Q: The target is a SnoaL-like domain-containing protein from Mycobacteriales, and the binder is a 78-residue minibinder.

Target sequence: MDTTEDVARRFYRALSRKDADALFALLADDFEGLVSAGMPHGVGGEHHGRVAMITDVWGRIDALYDVEVIPREYLALDTADGRVVVLGTYRGTARERQARVDAAFAHVITVKNEQITALQQITDTVRWHIPTRPVTARVARDV

Starting binder: SELLNIIYAKLDDILASGGGEDEDVDEAMKELERLGKELKEAEDEEDEEEKEEKKRKITRQLWPLLTRVISAQDRLAQ

Folding the sequences together gives this model.
Amino acid sequence: MDTTEDVARRFYRALSRKDADALFALLADDFEGLVSAGMPHGVGGEHHGRVAMITDVWGRIDALYDVEVIPREYLALDTADGRVVVLGTYRGTARERQARVDAAFAHVITVKNEQITALQQITDTVRWHIPTRPVTARVARDV
Amino acid sequence: SELLNIIYAKLDDILASGGGEDEDVDEAMKELERLGKELKEAEDEEDEEEKEEKKRKITRQLWPLLTRVISAQDRLAQ
């Protein structure tokens, strides 16, 4: 297992265990996060620095959702530049109304000096949204 | 502990926005102060293995506190 994949596996273990000390150690101070723009609750877009990513993305998601991050496949993209693509699934529920979440993801993870310096998250964002009204009523209003 | 300081900063932001009368915010502040004191006291432990175990037990409590503070911040911003 190369160093890049090893760091990524430790990252998913830290997320699963909600191990903040491990997350801070694994992420570079100047970490750059790019989260799917369609994510709800203000988590989408660019997040500069490991503090912003850990609190405004993963902390906020955990406050609103009870979901498991399940990595399924590691695709070495550019081992000289320390990148891996991880394919997987977010699975669980939104805490509001226990709405089901089952969303595929791809993470493009960049590792330098045994720390993650960048993570781009791509996911099926519509599956993260909690319905607010019956579909028929919403469609009629949004025409 | 970086997470401790981050939670303090979030609570300070809430207080600056007028959230100081909220019971959940008050409880979170008290819990954070307790954990901070326990971390400071843990540094006085002479046995290095015992010191690290005490610190791990305390820092394990910080993640749920972070999520409670985020939830309070969101509720009060509405």

Where do they meet?

A: The binder's first and third helices lie against a mostly helical target surface. It includes hydrophobic Phe24, Val51, Ile54 and Trp58, among charged residues such as Lys18, Asp21, Arg50, Asp56, Arg60 and Asp62. All structures and binding outcomes here are computed, not measured. Each trial is compared with the reference, the best design so far.

Q: The first trial puts valine in place of both Ile6 and Thr67. Ile6 packs against target Phe24, Val51 and Thr55, and Thr67 against target Asp62 and Ala63. Would this variant be preferred over the starting design?

A: Yes, it is predicted to bind better, and becomes the reference. Val6 keeps only target Val51, but binder Leu3 now meets target Ala20 and Phe24. Val67 keeps threonine's partners, swapping a hydroxyl for a methyl. A better hydrophobic fit is plausible, though neither replacement can be credited alone.

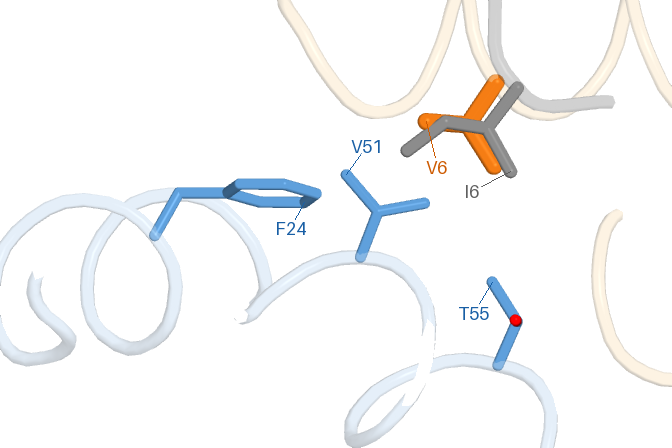
Valine in place of Ile6 near target Phe24, Val51 and Thr55, with the old side chain gray, the new one orange and target residues blue. Each close-up shows one of several predicted models, with close polar atoms joined by dashes; the description keeps to bonds found in a majority of the models.

Q: Ile58, in the third helix, has no steady target contact. Does threonine in place of Ile58 favour or disfavour binding?

A: It does neither in the predictions, so Ile58 stays. Threonine also makes no steady contact, which probably explains the indifference, although binder Trp63 adds packing against target Leu23.

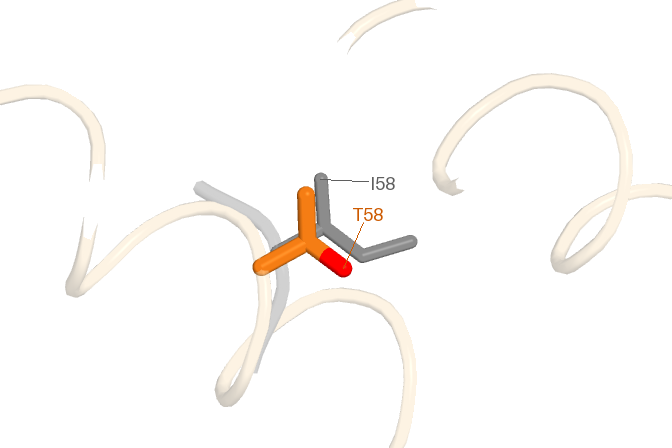
Threonine in place of Ile58, with no target residue close enough to draw.

Q: Take phenylalanine in place of Trp63 and methionine in place of Asp74. Trp63 packs against target Lys18, Ile54, Trp58 and Gly59 and hydrogen-bonds to target Asp62; Asp74 forms a salt bridge with target Arg60. Does affinity go up or down?

A: Predicted affinity goes far down, and both are dropped. Phe63 touches target Lys18, Ala20 and Asp62 but loses the deeper packing and, lacking a ring NH, the hydrogen bond. Met74 rests against target Arg60 and Leu64 with no charge to pair. Either loss could matter.

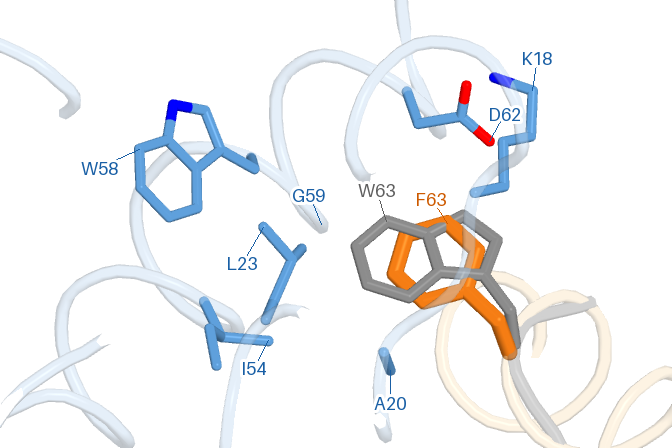
Phenylalanine in place of Trp63, with target Lys18, Ile54, Trp58 and Asp62 among the residues drawn.

Q: Now phenylalanine in place of Trp63 comes with valine in place of Leu3, which lies against target Ala20 and Phe24. How does this stack up against the reference?

A: Behind it in predicted binding, so neither is kept. Val3 retains those contacts and adds target Asp21. Phe63 again misses target Ile54, Trp58 and the hydrogen bond, while binder Lys10 loses its salt bridge to target Asp56. The shared replacement suggests that tryptophan matters, without isolating it.

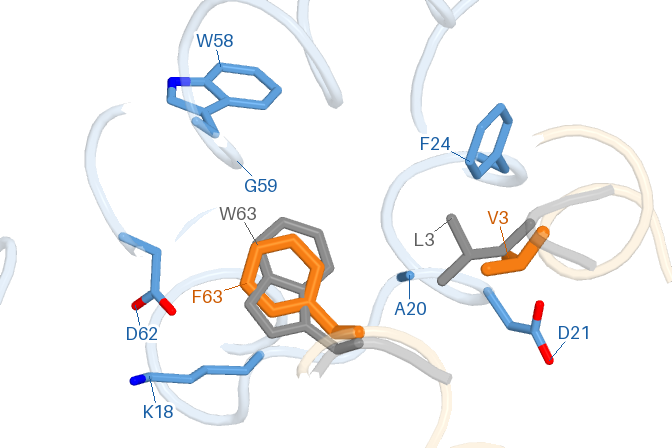
Phenylalanine in place of Trp63 and valine in place of Leu3, near target Ala20, Phe24, Trp58 and Asp62.

Q: Next come tyrosine in place of Glu2 and aspartate in place of Leu66. Glu2 packs on target Phe24 and pairs with target Arg50; Leu66 rests on target Thr55. Is this affinity-enhancing, affinity-reducing or neutral?

A: Strongly affinity-reducing in the model, and discarded. The binder shifts, neither new residue holds a steady contact, and binder Leu3 leaves target Ala20 and Phe24. A charge at formerly hydrophobic position 66 may be costly, but the tyrosine could also be responsible.

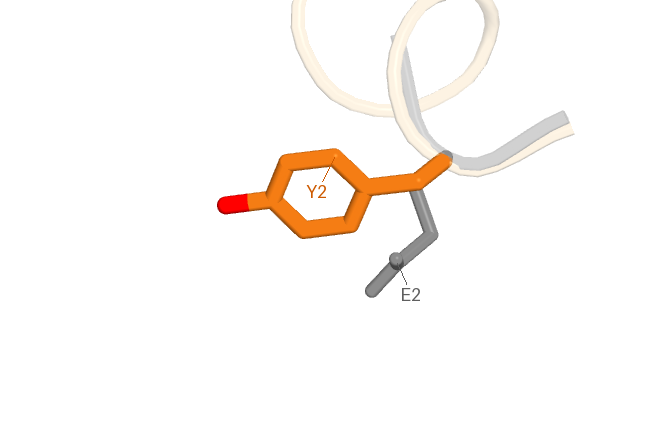
Tyrosine in place of Glu2, with the old binder laid onto the new pose and no target residue close enough to draw.

Q: Pro64, in the third helix, makes no steady contact with the target. Would aspartate in place of Pro64 be preferred over the reference?

A: Yes, it is expected to bind better and is carried forward. Asp64 makes no steady contact either. Binder Arg60 now packs against target Lys18, despite their like charges. The contacts don't explain the gain; removing a proline may let the helix around binder Trp63 settle better.

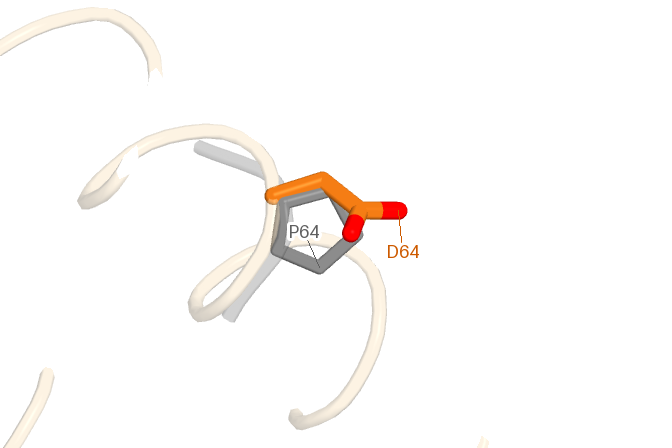
Aspartate in place of Pro64, with no target residue near enough to show.

Q: Consider methionine in place of Lys10 and lysine in place of Asp26. Lys10 packs on target Thr55 and forms a salt bridge with target Asp56; Asp26, in the second helix, has no steady target contact. Does this favour or disfavour binding?

A: It favours predicted binding, and both enter the reference. Met10 only grazes target Thr55, Lys26 stays clear of the target, and binder Leu66 loosens from target Thr55. The salt bridge appears dispensable, but these contacts offer no reason for the improvement.

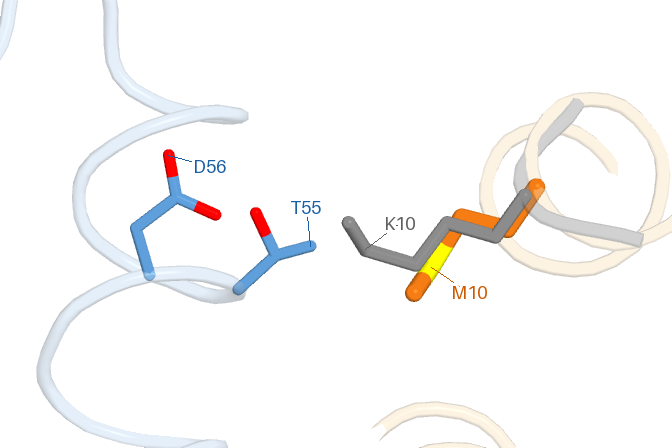
Methionine in place of Lys10, beside target Thr55 and Asp56.

Q: What about isoleucine in place of Glu2 and glutamine in place of Asp74, the residues that pair with target Arg50 and Arg60 respectively? Up or down?

A: Sharply down in computed affinity, so the reference stands. The binder moves, Ile2 keeps only target Phe24, and Gln74 hardly reaches target Arg60. Both salt bridges vanish. This is another large drop involving neutralised Asp74, which suggests its charge helps, though it never changes alone.

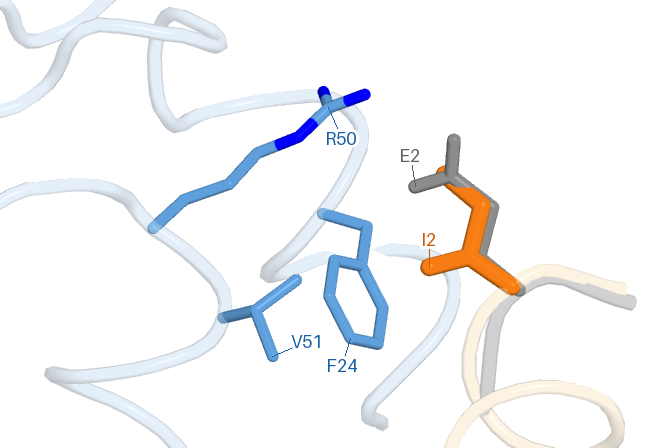
Isoleucine in place of Glu2, near target Phe24, Arg50 and Val51.

Q: Leu66 now just brushes target Ile54 and Thr55. How does tyrosine in place of Leu66 stack up?

A: Far behind in predicted binding, and Leu66 stays. Tyrosine packs against target Thr55 and Gly59 and hydrogen-bonds to the Thr55 backbone. However, binder Trp63 loses target Ile54, and binder Val6 trades target Val51 for Thr55. The larger ring probably displaces its neighbours from more valuable hydrophobic contacts.

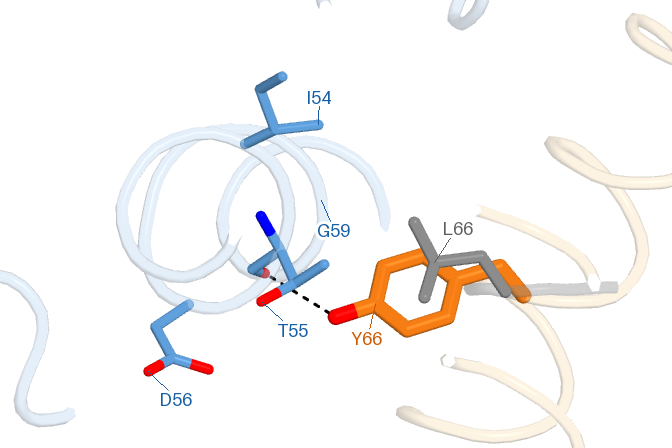
Tyrosine in place of Leu66, with target Ile54, Thr55, Asp56 and Gly59.

Q: Classify phenylalanine in place of Val6 together with tyrosine in place of Thr59. Val6 touches target Val51; Thr59 packs on target Ala20 and Asp21 and hydrogen-bonds to the latter.

A: Affinity-reducing, by prediction, and not adopted. Phe6 adds target Thr55, but Tyr59 keeps its packing without the hydrogen bond, and binder Leu3 moves from target Ala20 to Phe24. The lost bond or the added bulk could be responsible.

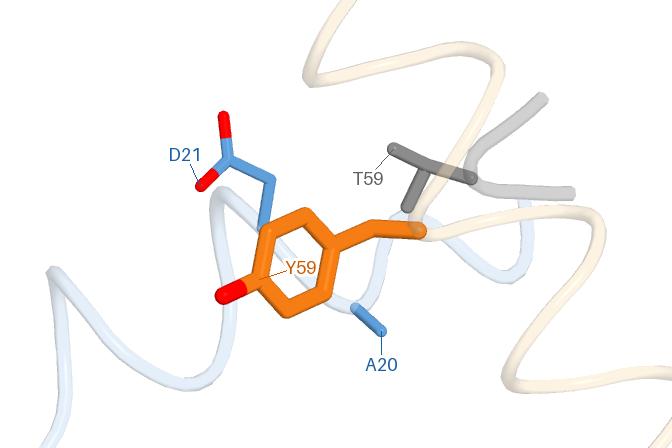
Tyrosine in place of Thr59, beside target Ala20 and Asp21.

Q: Would arginine in place of Thr59, the same hydrogen-bond donor to target Asp21, be preferred?

A: No, the reference is predicted to bind better and is retained. Arg59 forms a salt bridge with target Asp21 but loses target Ala20. Taken with the tyrosine result, this suggests that a compact hydroxyl-bearing side chain fits better than a large one, even with a complementary charge.

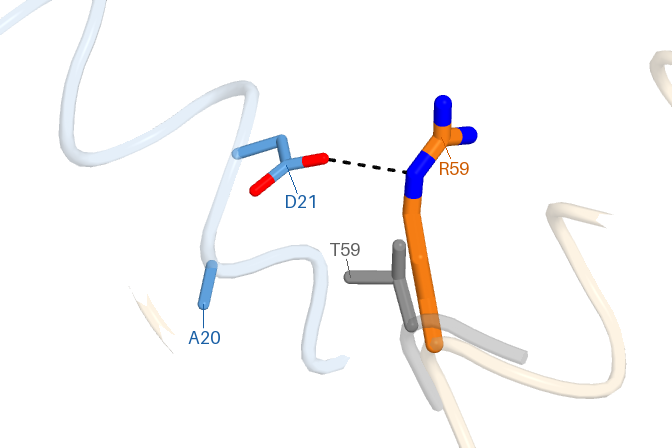
Arginine in place of Thr59, next to target Ala20 and Asp21.

Q: Glu2 still lies on target Phe24 and pairs with target Arg50. Does lysine in place of Glu2 favour or disfavour binding?

A: It does neither in the model, so Glu2 remains. Lysine packs against both target residues, bringing like charges together. The salt bridge therefore seems to contribute little, and the flexible chain lying on Phe24 may count for more.

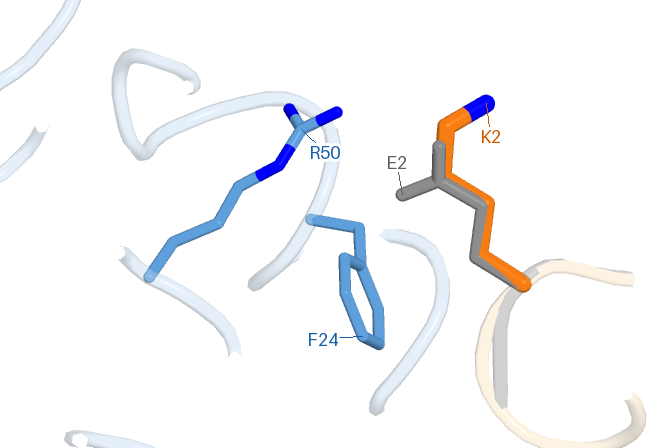
Lysine in place of Glu2, with target Phe24 and Arg50.

Q: Ser1, at the binder's tip, only grazes target Asp21. Does proline in place of Ser1 push affinity up or down?

A: Neither direction, the prediction suggests, and serine stays. Proline makes the same faint contact, and at the chain's start it probably has no helix to disrupt.

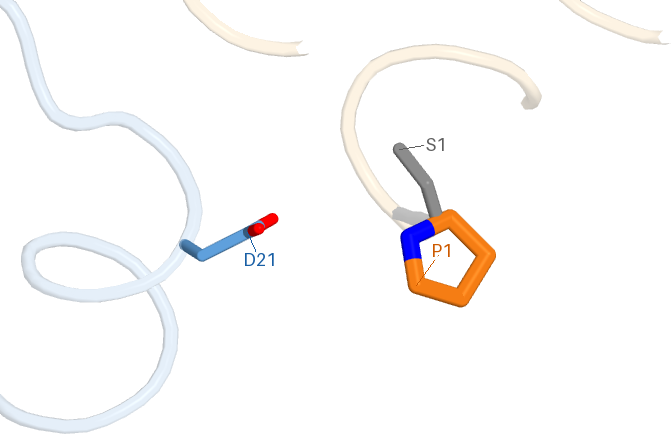
Proline in place of Ser1, near target Asp21.

Q: Take isoleucine in place of Met10 and phenylalanine in place of Ser71. The old residues lightly touch target Thr55 and Ala63 respectively. How does this variant compare?

A: It falls far behind in modelled binding and is set aside. Both contacts remain faint, leaving the drop unexplained. Branching at position 10 or bulk at 71 might disturb the binder's own packing.

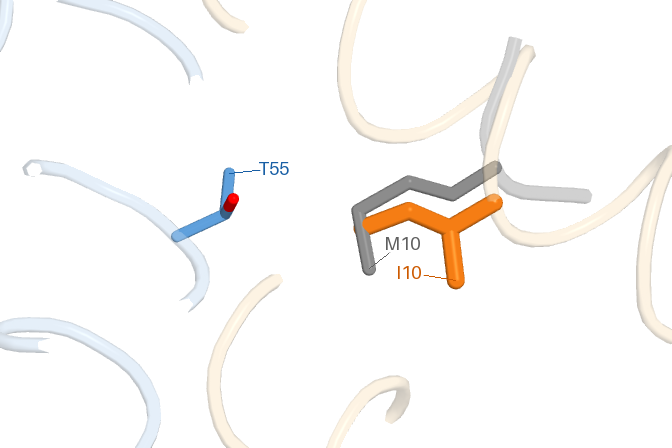
Isoleucine in place of Met10, beside target Thr55.

Q: Classify asparagine in place of Ser1 with arginine in place of Glu2. Ser1 skims target Asp21, while Glu2 meets target Phe24 and Arg50.

A: Neutral in predicted affinity, leaving the reference unchanged. Asn1 gains a hydrogen bond to target Asp21; Arg2 keeps target Phe24 but sits near the like-charged target Arg50. The effects may cancel or both be small, as the lysine result would suggest.

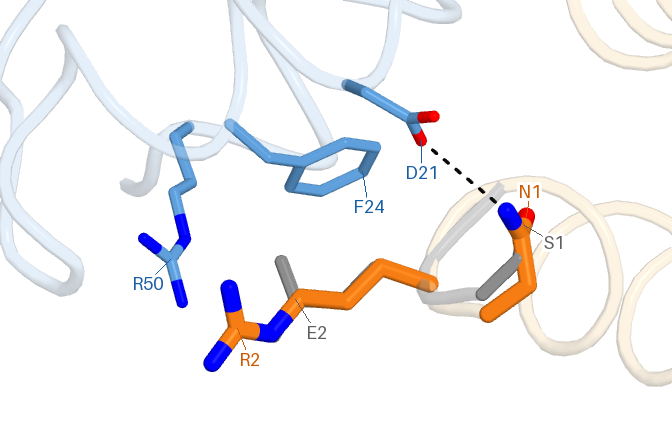
Arginine in place of Glu2 and asparagine in place of Ser1, with target Asp21, Phe24 and Arg50.

Q: Leu3 now packs on target Ala20, and binder Arg60 on target Lys18. Would phenylalanine in place of Leu3, with threonine in place of Arg60, be preferred?

A: No, the reference is expected to bind far better and stays. Phe3 adds target Phe24, while Thr60 scarcely reaches target Arg17 and Lys18. Removing the like-charge pairing does not rescue this variant; arginine's packing may be useful, or the new ring may fit poorly.

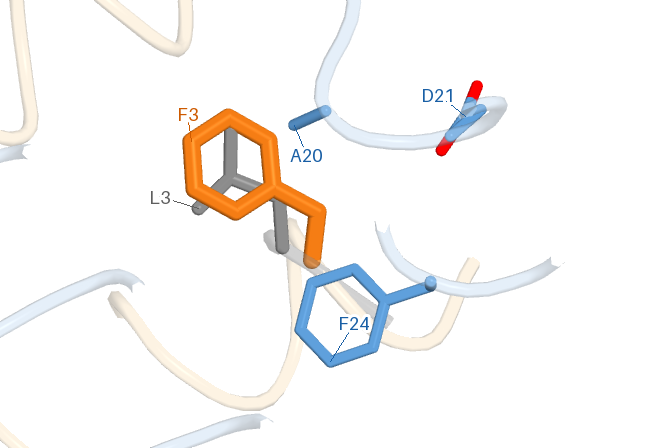
Phenylalanine in place of Leu3, near target Ala20, Asp21 and Phe24.

Q: Consider isoleucine in place of Glu2, which meets target Phe24 and Arg50, and arginine in place of Leu3, which touches target Ala20. Does this favour or disfavour binding?

A: It strongly disfavours predicted binding, and neither is kept. Ile2 holds only target Phe24. Arg3 forms a salt bridge with target Asp21, while binder Thr59 loses that residue and target Ala20. Arginine seems to displace the threonine, although isoleucine may share the blame.

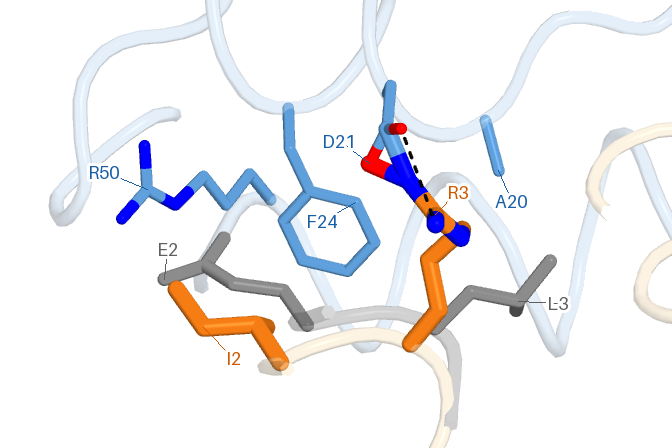
Arginine in place of Leu3 and isoleucine in place of Glu2, with target Ala20, Asp21, Phe24 and Arg50.

Q: Which design is best overall?

A: The one carrying Val6, Met10, Lys26, Asp64 and Val67. It is predicted to bind far better than the start, with a confidently modelled interface.

Final binder: SELLNVIYAMLDDILASGGGEDEDVKEAMKELERLGKELKEAEDEEDEEEKEEKKRKITRQLWDLLVRVISAQDRLAQ

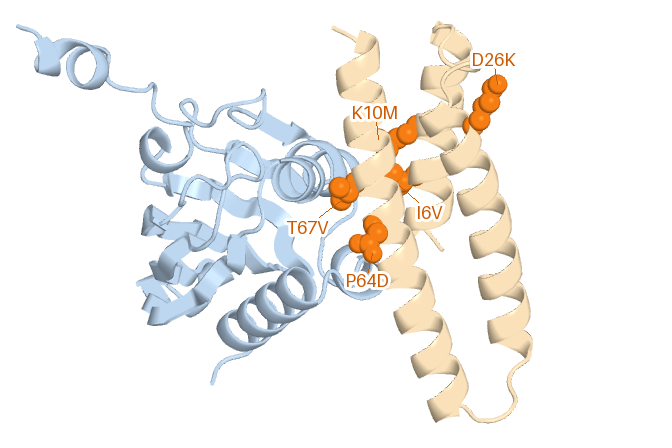
The whole final complex, with the target pale blue, the binder pale orange and side chains that differ from the start as orange spheres.

Q: What does this target want from a binder?

A: The predictions favour a central tryptophan at binder position 63, packing against target Lys18, Leu23, Ile54, Trp58 and Gly59 and hydrogen-bonding to target Asp62. Flanking it, they favour compact Thr59 donating to target Asp21, and probably acidic Asp74 facing target Arg60.

Modest aliphatic side chains complete the favoured surface: Leu3 on target Ala20, Val6 on target Val51, Val67 on target Asp62 and Ala63, and Ile70, never varied, on target Thr55, Gly59 and Arg60. Aspartate is preferred to proline at binder position 64. Position 1 is tolerant, and position 2 accepts long, flexible side chains of either charge.

The predictions argue against tyrosine at 66 and arginine at 59. Less certainly, because the replacements come in pairs, they discourage shrinking Trp63, neutralising Asp74, or adding rings at 3, 6 and 71. A new salt bridge or hydrogen bond appears to be a poor trade whenever it displaces existing packing.